Scientist: How does a binder cover a greasy patch while satisfying the charges around its rim? That is the problem posed by this site on a response regulator receiver domain-containing protein from Sporomusa.

The target sequence is: MYKLIVVDDEELERQAIRFIVDRYCPEISVVGEASDGALALQVAAQVQPDIVLMDIRMPEMTGLDAAKHMRAIVPEAKIIFLTASGNSNYVKDAANLGAADYMLEPVRPDKLVRSLHCITHSKLAEELTISANKFDIAGSIELLGKVAPLG

The starting minibinder, 69 residues long, is: SPFDPHVARLRASDDRAEHREIFREALPLFHAAVRATRAALGYGRAGRRQVERLKAGMARVLFLYYDLQ

The predicted pose of the binder on its target:
Amino acid sequence: MYKLIVVDDEELERQAIRFIVDRYCPEISVVGEASDGALALQVAAQVQPDIVLMDIRMPEMTGLDAAKHMRAIVPEAKIIFLTASGNSNYVKDAANLGAADYMLEPVRPDKLVRSLHCITHSKLAEELTISANKFDIAGSIELLGKVAPLG
Amino acid sequence: SPFDPHVARLRASDDRAEHREIFREALPLFHAAVRATRAALGYGRAGRRQVERLKAGMARVLFLYYDLQ
Repeated sequence: MYKLIVVDDEELERQAIRFIVDRYCPEISVVGEASDGALALQVAAQVQPDIVLMDIRMPEMTGLDAAKHMRAIVPEAKIIFLTASGNSNYVKDAANLGAADYMLEPVRPDKLVRSLHCITHSKLAEELTISANKFDIAGSIELLGKVAPLG
Repeated sequence: SPFDPHVARLRASDDRAEHREIFREALPLFHAAVRATRAALGYGRAGRRQVERLKAGMARVLFLYYDLQ
């Protein structure tokens, strides 16, 4: 069971992400939330997450600044940045921090689920891709899409 | 589904601010409905089935909301 925290100053976005993860990502549990970078560091120290979804733009401490400090607290955590802006400087800074992904808001549910699935299956997916090129490995994501779409 | 009105309102509106408010209304109702279901039916088969129906209804609202963004 992978532990995830969501860091975003908007409660609506945190609730939406929690719903998406709970319904479509059975291997992941949302174990904490934070509305700002300083609180995010406190939450991360307490719950030791495997995955951090973090809005880049937050009051006072940016998500980039929070991620720098977070590396000391949870050095193996995968960090996914969310942003309303495609600012090229943010993308470069995220890449330099070794972010696992960088997504433009509004984060579509299928894109979020794909990114999380890649993180939780990265080593296994690589090994299975070599030996299972003859099989449809994308079926789990397509199944999630088939279960989720409005009719 | 208790979320059919929210789906209908989303489909009828092309205003992103209104879409956001409709979604903001639906999430607390979903959480309240889940709490009420667990209080009335518990965590057994009947309770889990009703919660899954609520989740399916809320998922329709969520996917439509994000499609409209």

Colleague: Every structure and binding outcome here is predicted, not measured. The target offers L12, A16, F19, I20, P106 and P109, bordered by charged E10, D22, R23 and R108. The binder lays its second and third helices across them. Each step is compared with the baseline, the best design so far.

Scientist: In the binder's third helix, E52 forms a salt bridge with target R23. After E52L, how well does it bind?

Colleague: Probably less well than before. No reliable bound arrangement emerges. Leucine cannot pair with arginine's charge, so the missing bridge is the likely cost.

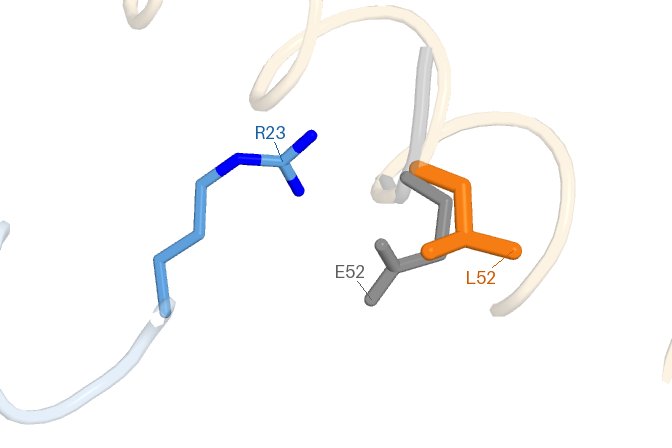
E52L near target R23, overlaid on the earlier pose, with the old side chain gray, the new one orange and target residues blue. Throughout, dashed lines are the polar contacts of just the one model drawn; some don't hold up in repeat predictions, and the text doesn't count them.

Scientist: On the same helix, F63 rests against target Y24 and P109. Is predicted binding up, down or flat after F63T?

Colleague: Down, and the binder's placement becomes uncertain. Threonine is probably too short to replace the ring, and it suits helices less well.

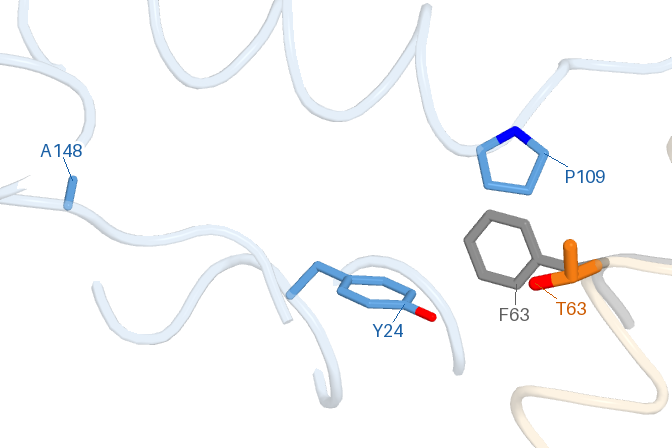
F63T beside target Y24, P109 and A148.

Scientist: A56, also in the third helix, only grazes target R23. Does A56D tighten or loosen the modelled complex?

Colleague: It tightens it. Aspartate forms a salt bridge with R23, apparently turning a marginal contact into a useful one. A56D enters the baseline.

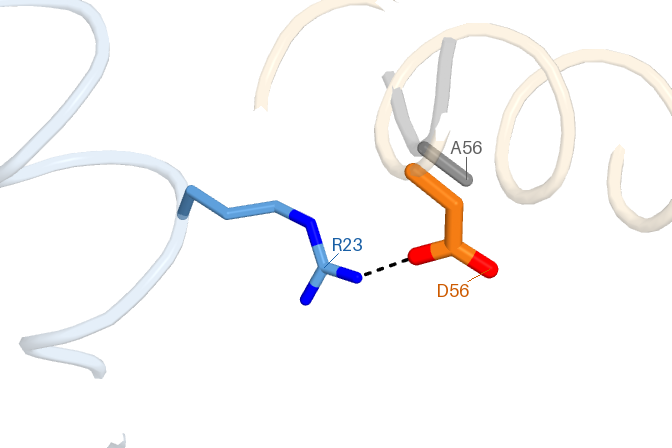
A56D beside target R23.

Scientist: In this baseline, binder F63 touches target Y24, P109 and L150. Is the F63E variant predicted to be tighter or looser?

Colleague: Looser. Glutamate hydrogen-bonds to Y24 but gives up the ring's packing, while binder Y66 loses its contacts with target E13 and A16. The new bond seems poor compensation for that nonpolar surface.

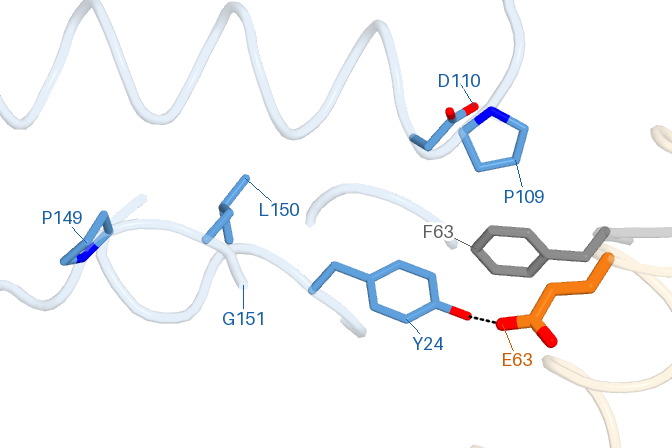
F63E with target Y24, P109, D110 and L150.

Scientist: Binder D56 pairs with target R23, and Q69, at the binder's tail, lies against target P106. Is D56P+Q69L likely to strengthen binding?

Colleague: No, it probably weakens it greatly, leaving no convincing complex. Proline removes the charge and may distort the helix, though the leucine could share the blame.

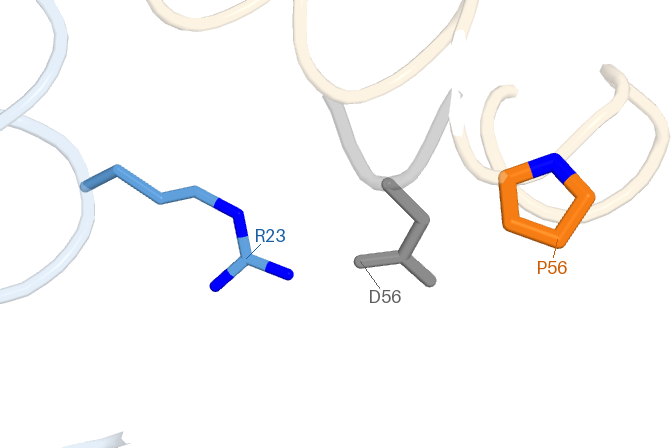
D56P near target R23, overlaid on the earlier pose.

Scientist: D56Q+F63Y changes both that partner of R23 and the ring against target Y24, P109 and L150. How well does this version bind?

Colleague: Probably far less well, with no dependable docking. Glutamine cannot make a salt bridge, and tyrosine's hydroxyl needs room and a partner. Either substitution could be responsible.

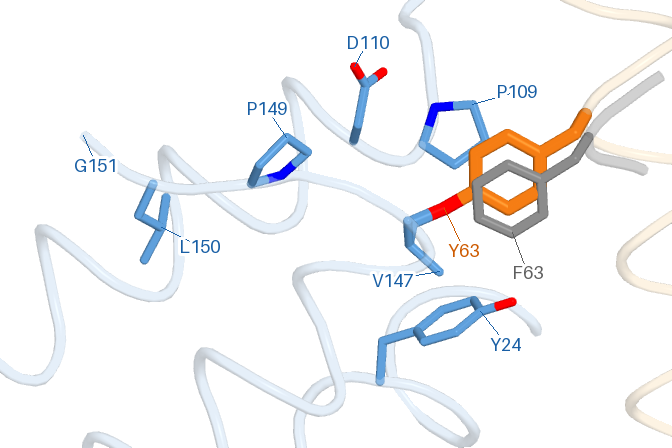
F63Y among target Y24, P109, D110 and L150.

Scientist: H31, in the second helix, has no lasting target contact. Y66, in the third, hydrogen-bonds to target E13 and touches A16, P106, V107 and P109. Up, down or flat after H31T+Y66I?

Colleague: Down, in the prediction. T31 makes no steady contact either, I66 meets only target R108 and P109, and binder L62 loses P109. Losing tyrosine's reach and hydroxyl is a plausible cause, but neither substitution is isolated.

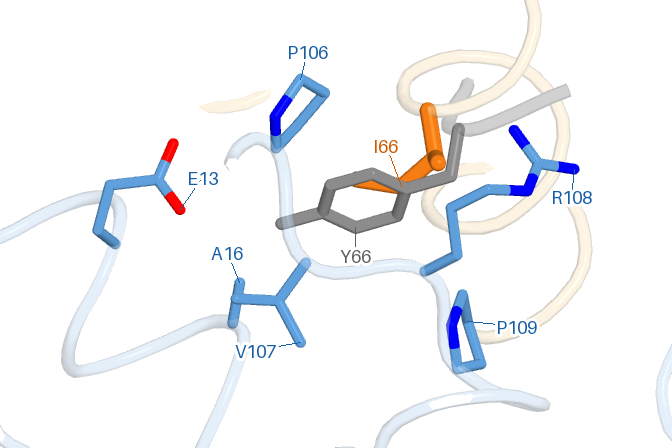
Y66I with target E13, A16 and P106 through P109.

Scientist: The binder's R24, in the second helix, leans on target L12. Does R24Y tighten or loosen the computed complex?

Colleague: It loosens it sharply, and the binder finds no clear seat. Perhaps a rigid ring fits badly where arginine can bend, though no contacts are available to confirm that.

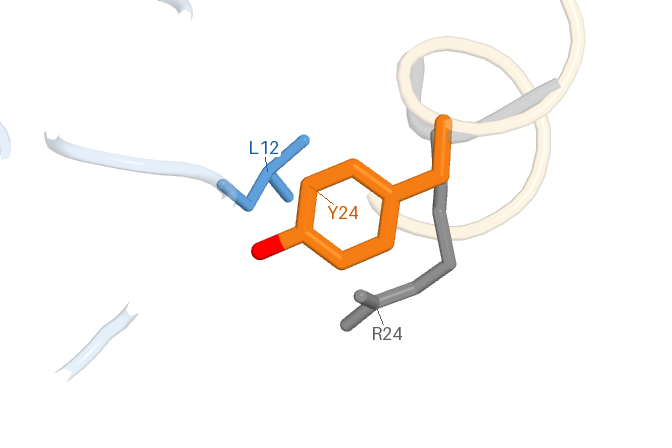
R24Y near target L12, overlaid on the earlier pose.

Scientist: Further along that helix, F30 sits against target F19. Is F30L tighter or looser than the baseline?

Colleague: Neither; predicted affinity is about the same. Leucine still meets F19, suggesting that this contact needs no aromatic ring. The baseline keeps F30.

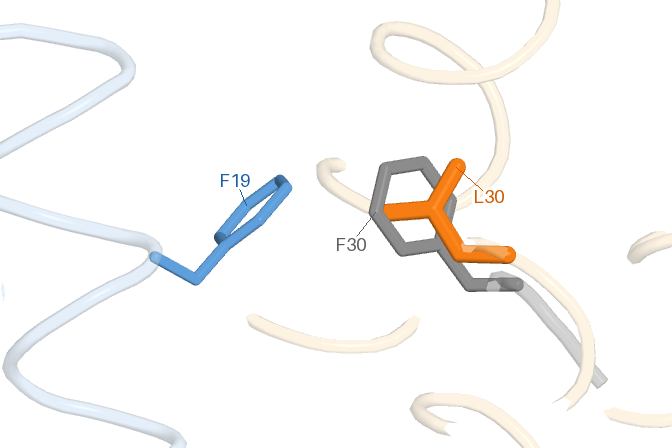
F30L beside target F19.

Scientist: Back at the binder's tail, Q69 touches target P106. Is Q69P likely to strengthen binding?

Colleague: No, it probably weakens it severely. No trustworthy pose remains. Proline restricts the backbone and removes its amide hydrogen, which might disturb the end of the adjoining helix.

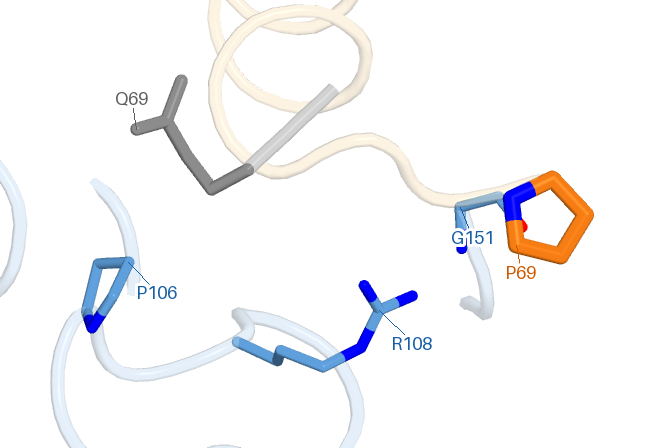
Q69P near target P106, R108 and G151, overlaid on the earlier pose.

Scientist: Binder R24 and F30 contact target L12 and F19, respectively. After R24S+F30L, how well does the design bind?

Colleague: Probably about as well as before. Both new residues keep those partners. Arginine thus looks dispensable here, so tyrosine's trouble more likely comes from its shape than from lost charge. Neither substitution is kept.

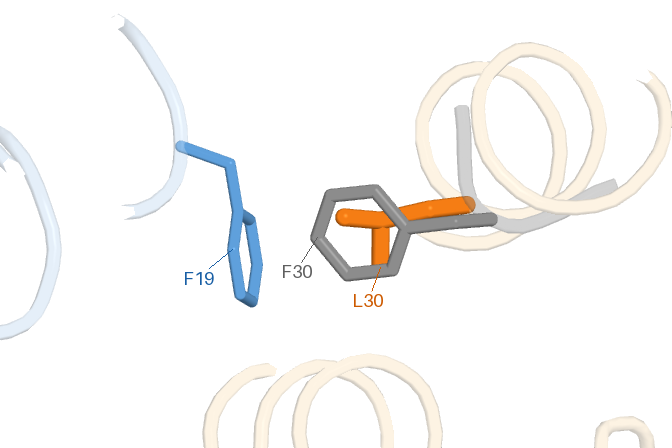
F30L, from R24S+F30L, beside target F19.

Scientist: D67, late in the third helix, forms a salt bridge with target R108. Up, down or flat after D67E?

Colleague: Flat, as computed. The longer glutamate only brushes R108, so this bridge may contribute little, as is common for ion pairs exposed to water. D67 stays.

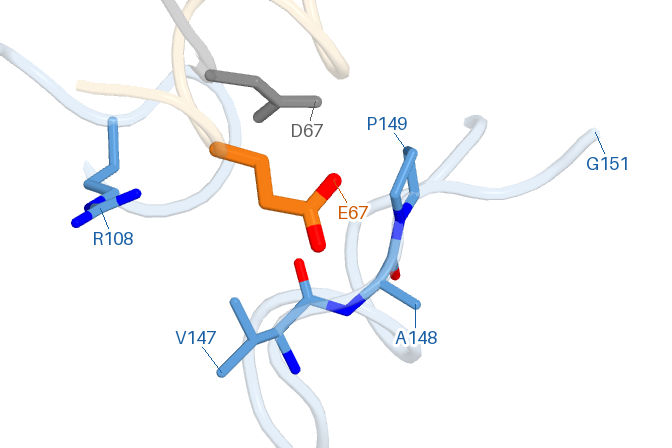
D67E with target R108, V147, A148, P149 and G151.

Scientist: Binder D56 still bridges to target R23. Does D56L alone tighten or loosen the modelled complex?

Colleague: It loosens it greatly, and the binding mode becomes unclear. The lost bridge probably matters, but the starting design docks with alanine here, so a larger greasy group beside arginine may carry an extra penalty.

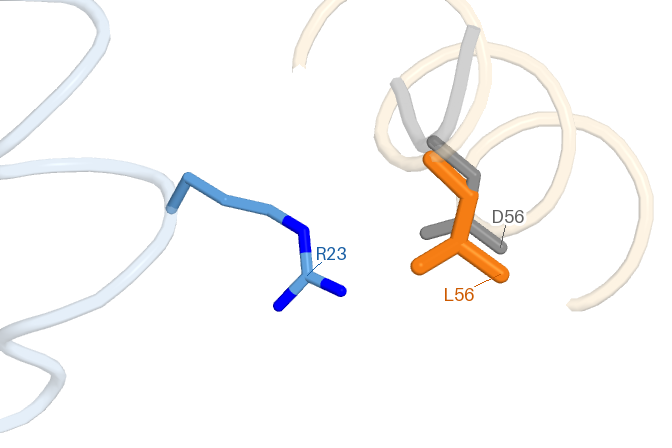
D56L beside target R23.

Scientist: In the second helix, F23 covers target L12 and A16. Is F23V a tighter or a looser binder?

Colleague: Neither; expected affinity roughly matches the baseline. Valine keeps L12 but not A16, and binder L62 loses target I20 and P109. The contacts do not explain why these losses cost so little. F23 is retained.

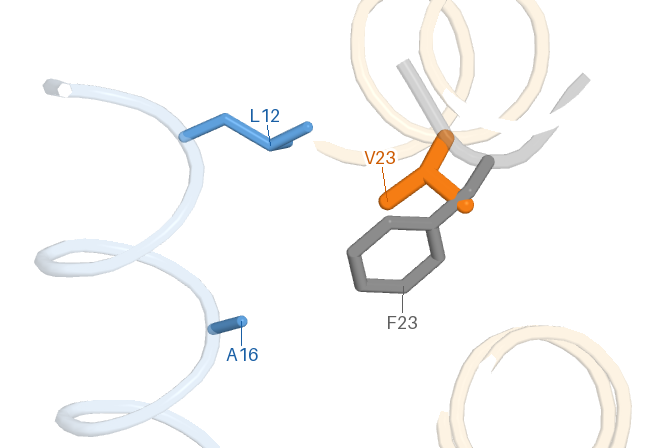
F23V beside target L12 and A16.

Scientist: R20, in the second helix, pairs with target E10 and touches L12, while K55, in the third, lies along target R23. Is R20Q+K55W likely to strengthen binding?

Colleague: No, it probably weakens it a great deal, with no settled placement. Losing the E10 bridge or crowding R23 with tryptophan could each explain it.

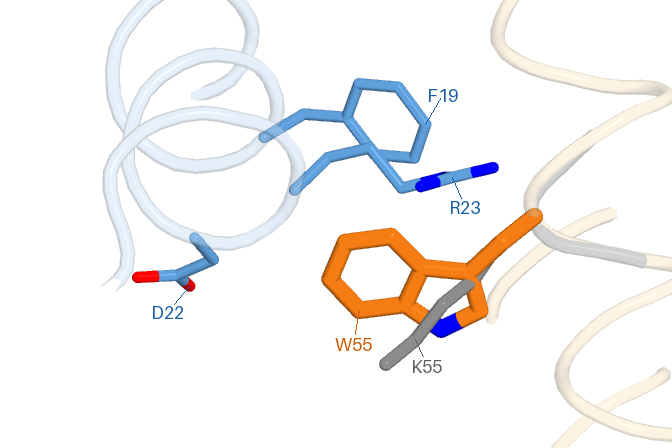
K55W near target F19, D22 and R23, overlaid on the earlier pose.

Scientist: H6, in the first helix, has no consistent target contact, while binder F63 meets target Y24, P109 and L150. After H6L+F63H, how well does it bind?

Colleague: Probably better than before. L6 has no steady contact either, while H63 hydrogen-bonds to Y24 and still packs against Y24 and P109. Binder K55 gains a salt bridge with target D22, although Y66 loses target E13 and A16. Histidine may help by combining a flat ring with a polar bond, and leucine may stabilize the binder itself. Their effects cannot be separated, and both enter the baseline.

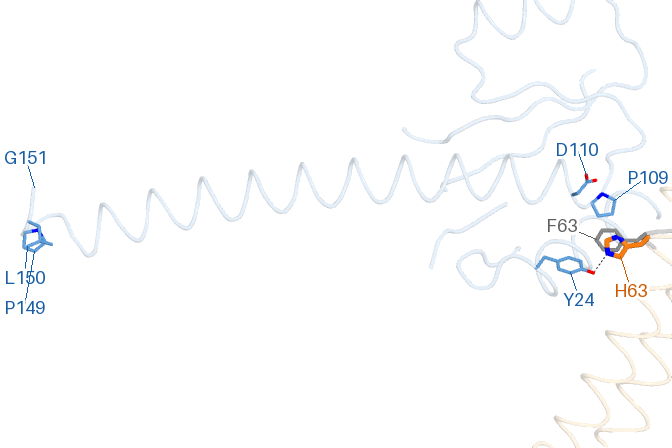
F63H with target Y24, P109, D110 and L150.

Scientist: L27, in the second helix, touches target Q15. Does L27F tighten or loosen the modelled complex?

Colleague: It tightens it greatly. Phenylalanine spans target L12, Q15 and A16, and binder E52 regains a salt bridge with target R23 that the baseline lacks. The broader ring probably fills space that leucine leaves open. L27F is kept.

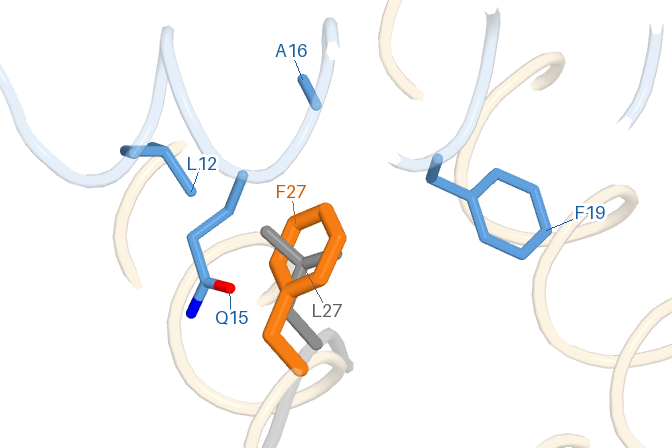
L27F with target L12, Q15, A16 and F19.

Scientist: Which design comes out best overall?

Colleague: The one carrying H6L+L27F+A56D+F63H. It is predicted to bind far better than the start, with a confidently modelled interface.

Its sequence is: SPFDPLVARLRASDDRAEHREIFREAFPLFHAAVRATRAALGYGRAGRRQVERLKDGMARVLHLYYDLQ

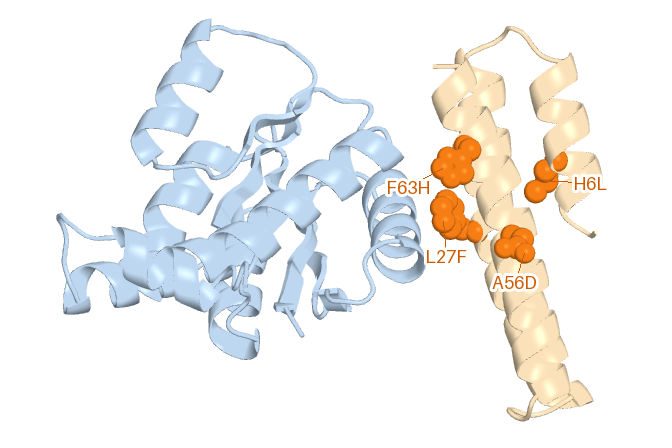
The whole final complex, with the target pale blue, the binder pale orange and the side chains of H6L+L27F+A56D+F63H as orange spheres.

Scientist: So what does this target want from a binder?

Colleague: The predictions favor broad nonpolar cover of the target helix bearing L12, A16 and F19. An aromatic ring at binder position 27 gives the clearest gain, alongside F23 over L12 and A16, and F30, M58, A59 and L62 around F19. Smaller side chains are tolerated at binder positions 23, 24 and 30.

At the rim, they favor acids at binder positions 52 and 56, facing target R23. Binder R20 pairs with target E10 and E13 in the best design, though its own contribution is not isolated, while the bridge from position 67 appears optional. Near target Y24, P106 and P109, they favor rings: histidine or phenylalanine at binder position 63, and probably tyrosine at 66.

They disfavor leucine in place of either acid facing R23, threonine or glutamate at binder position 63, tyrosine at 24 and proline at 69.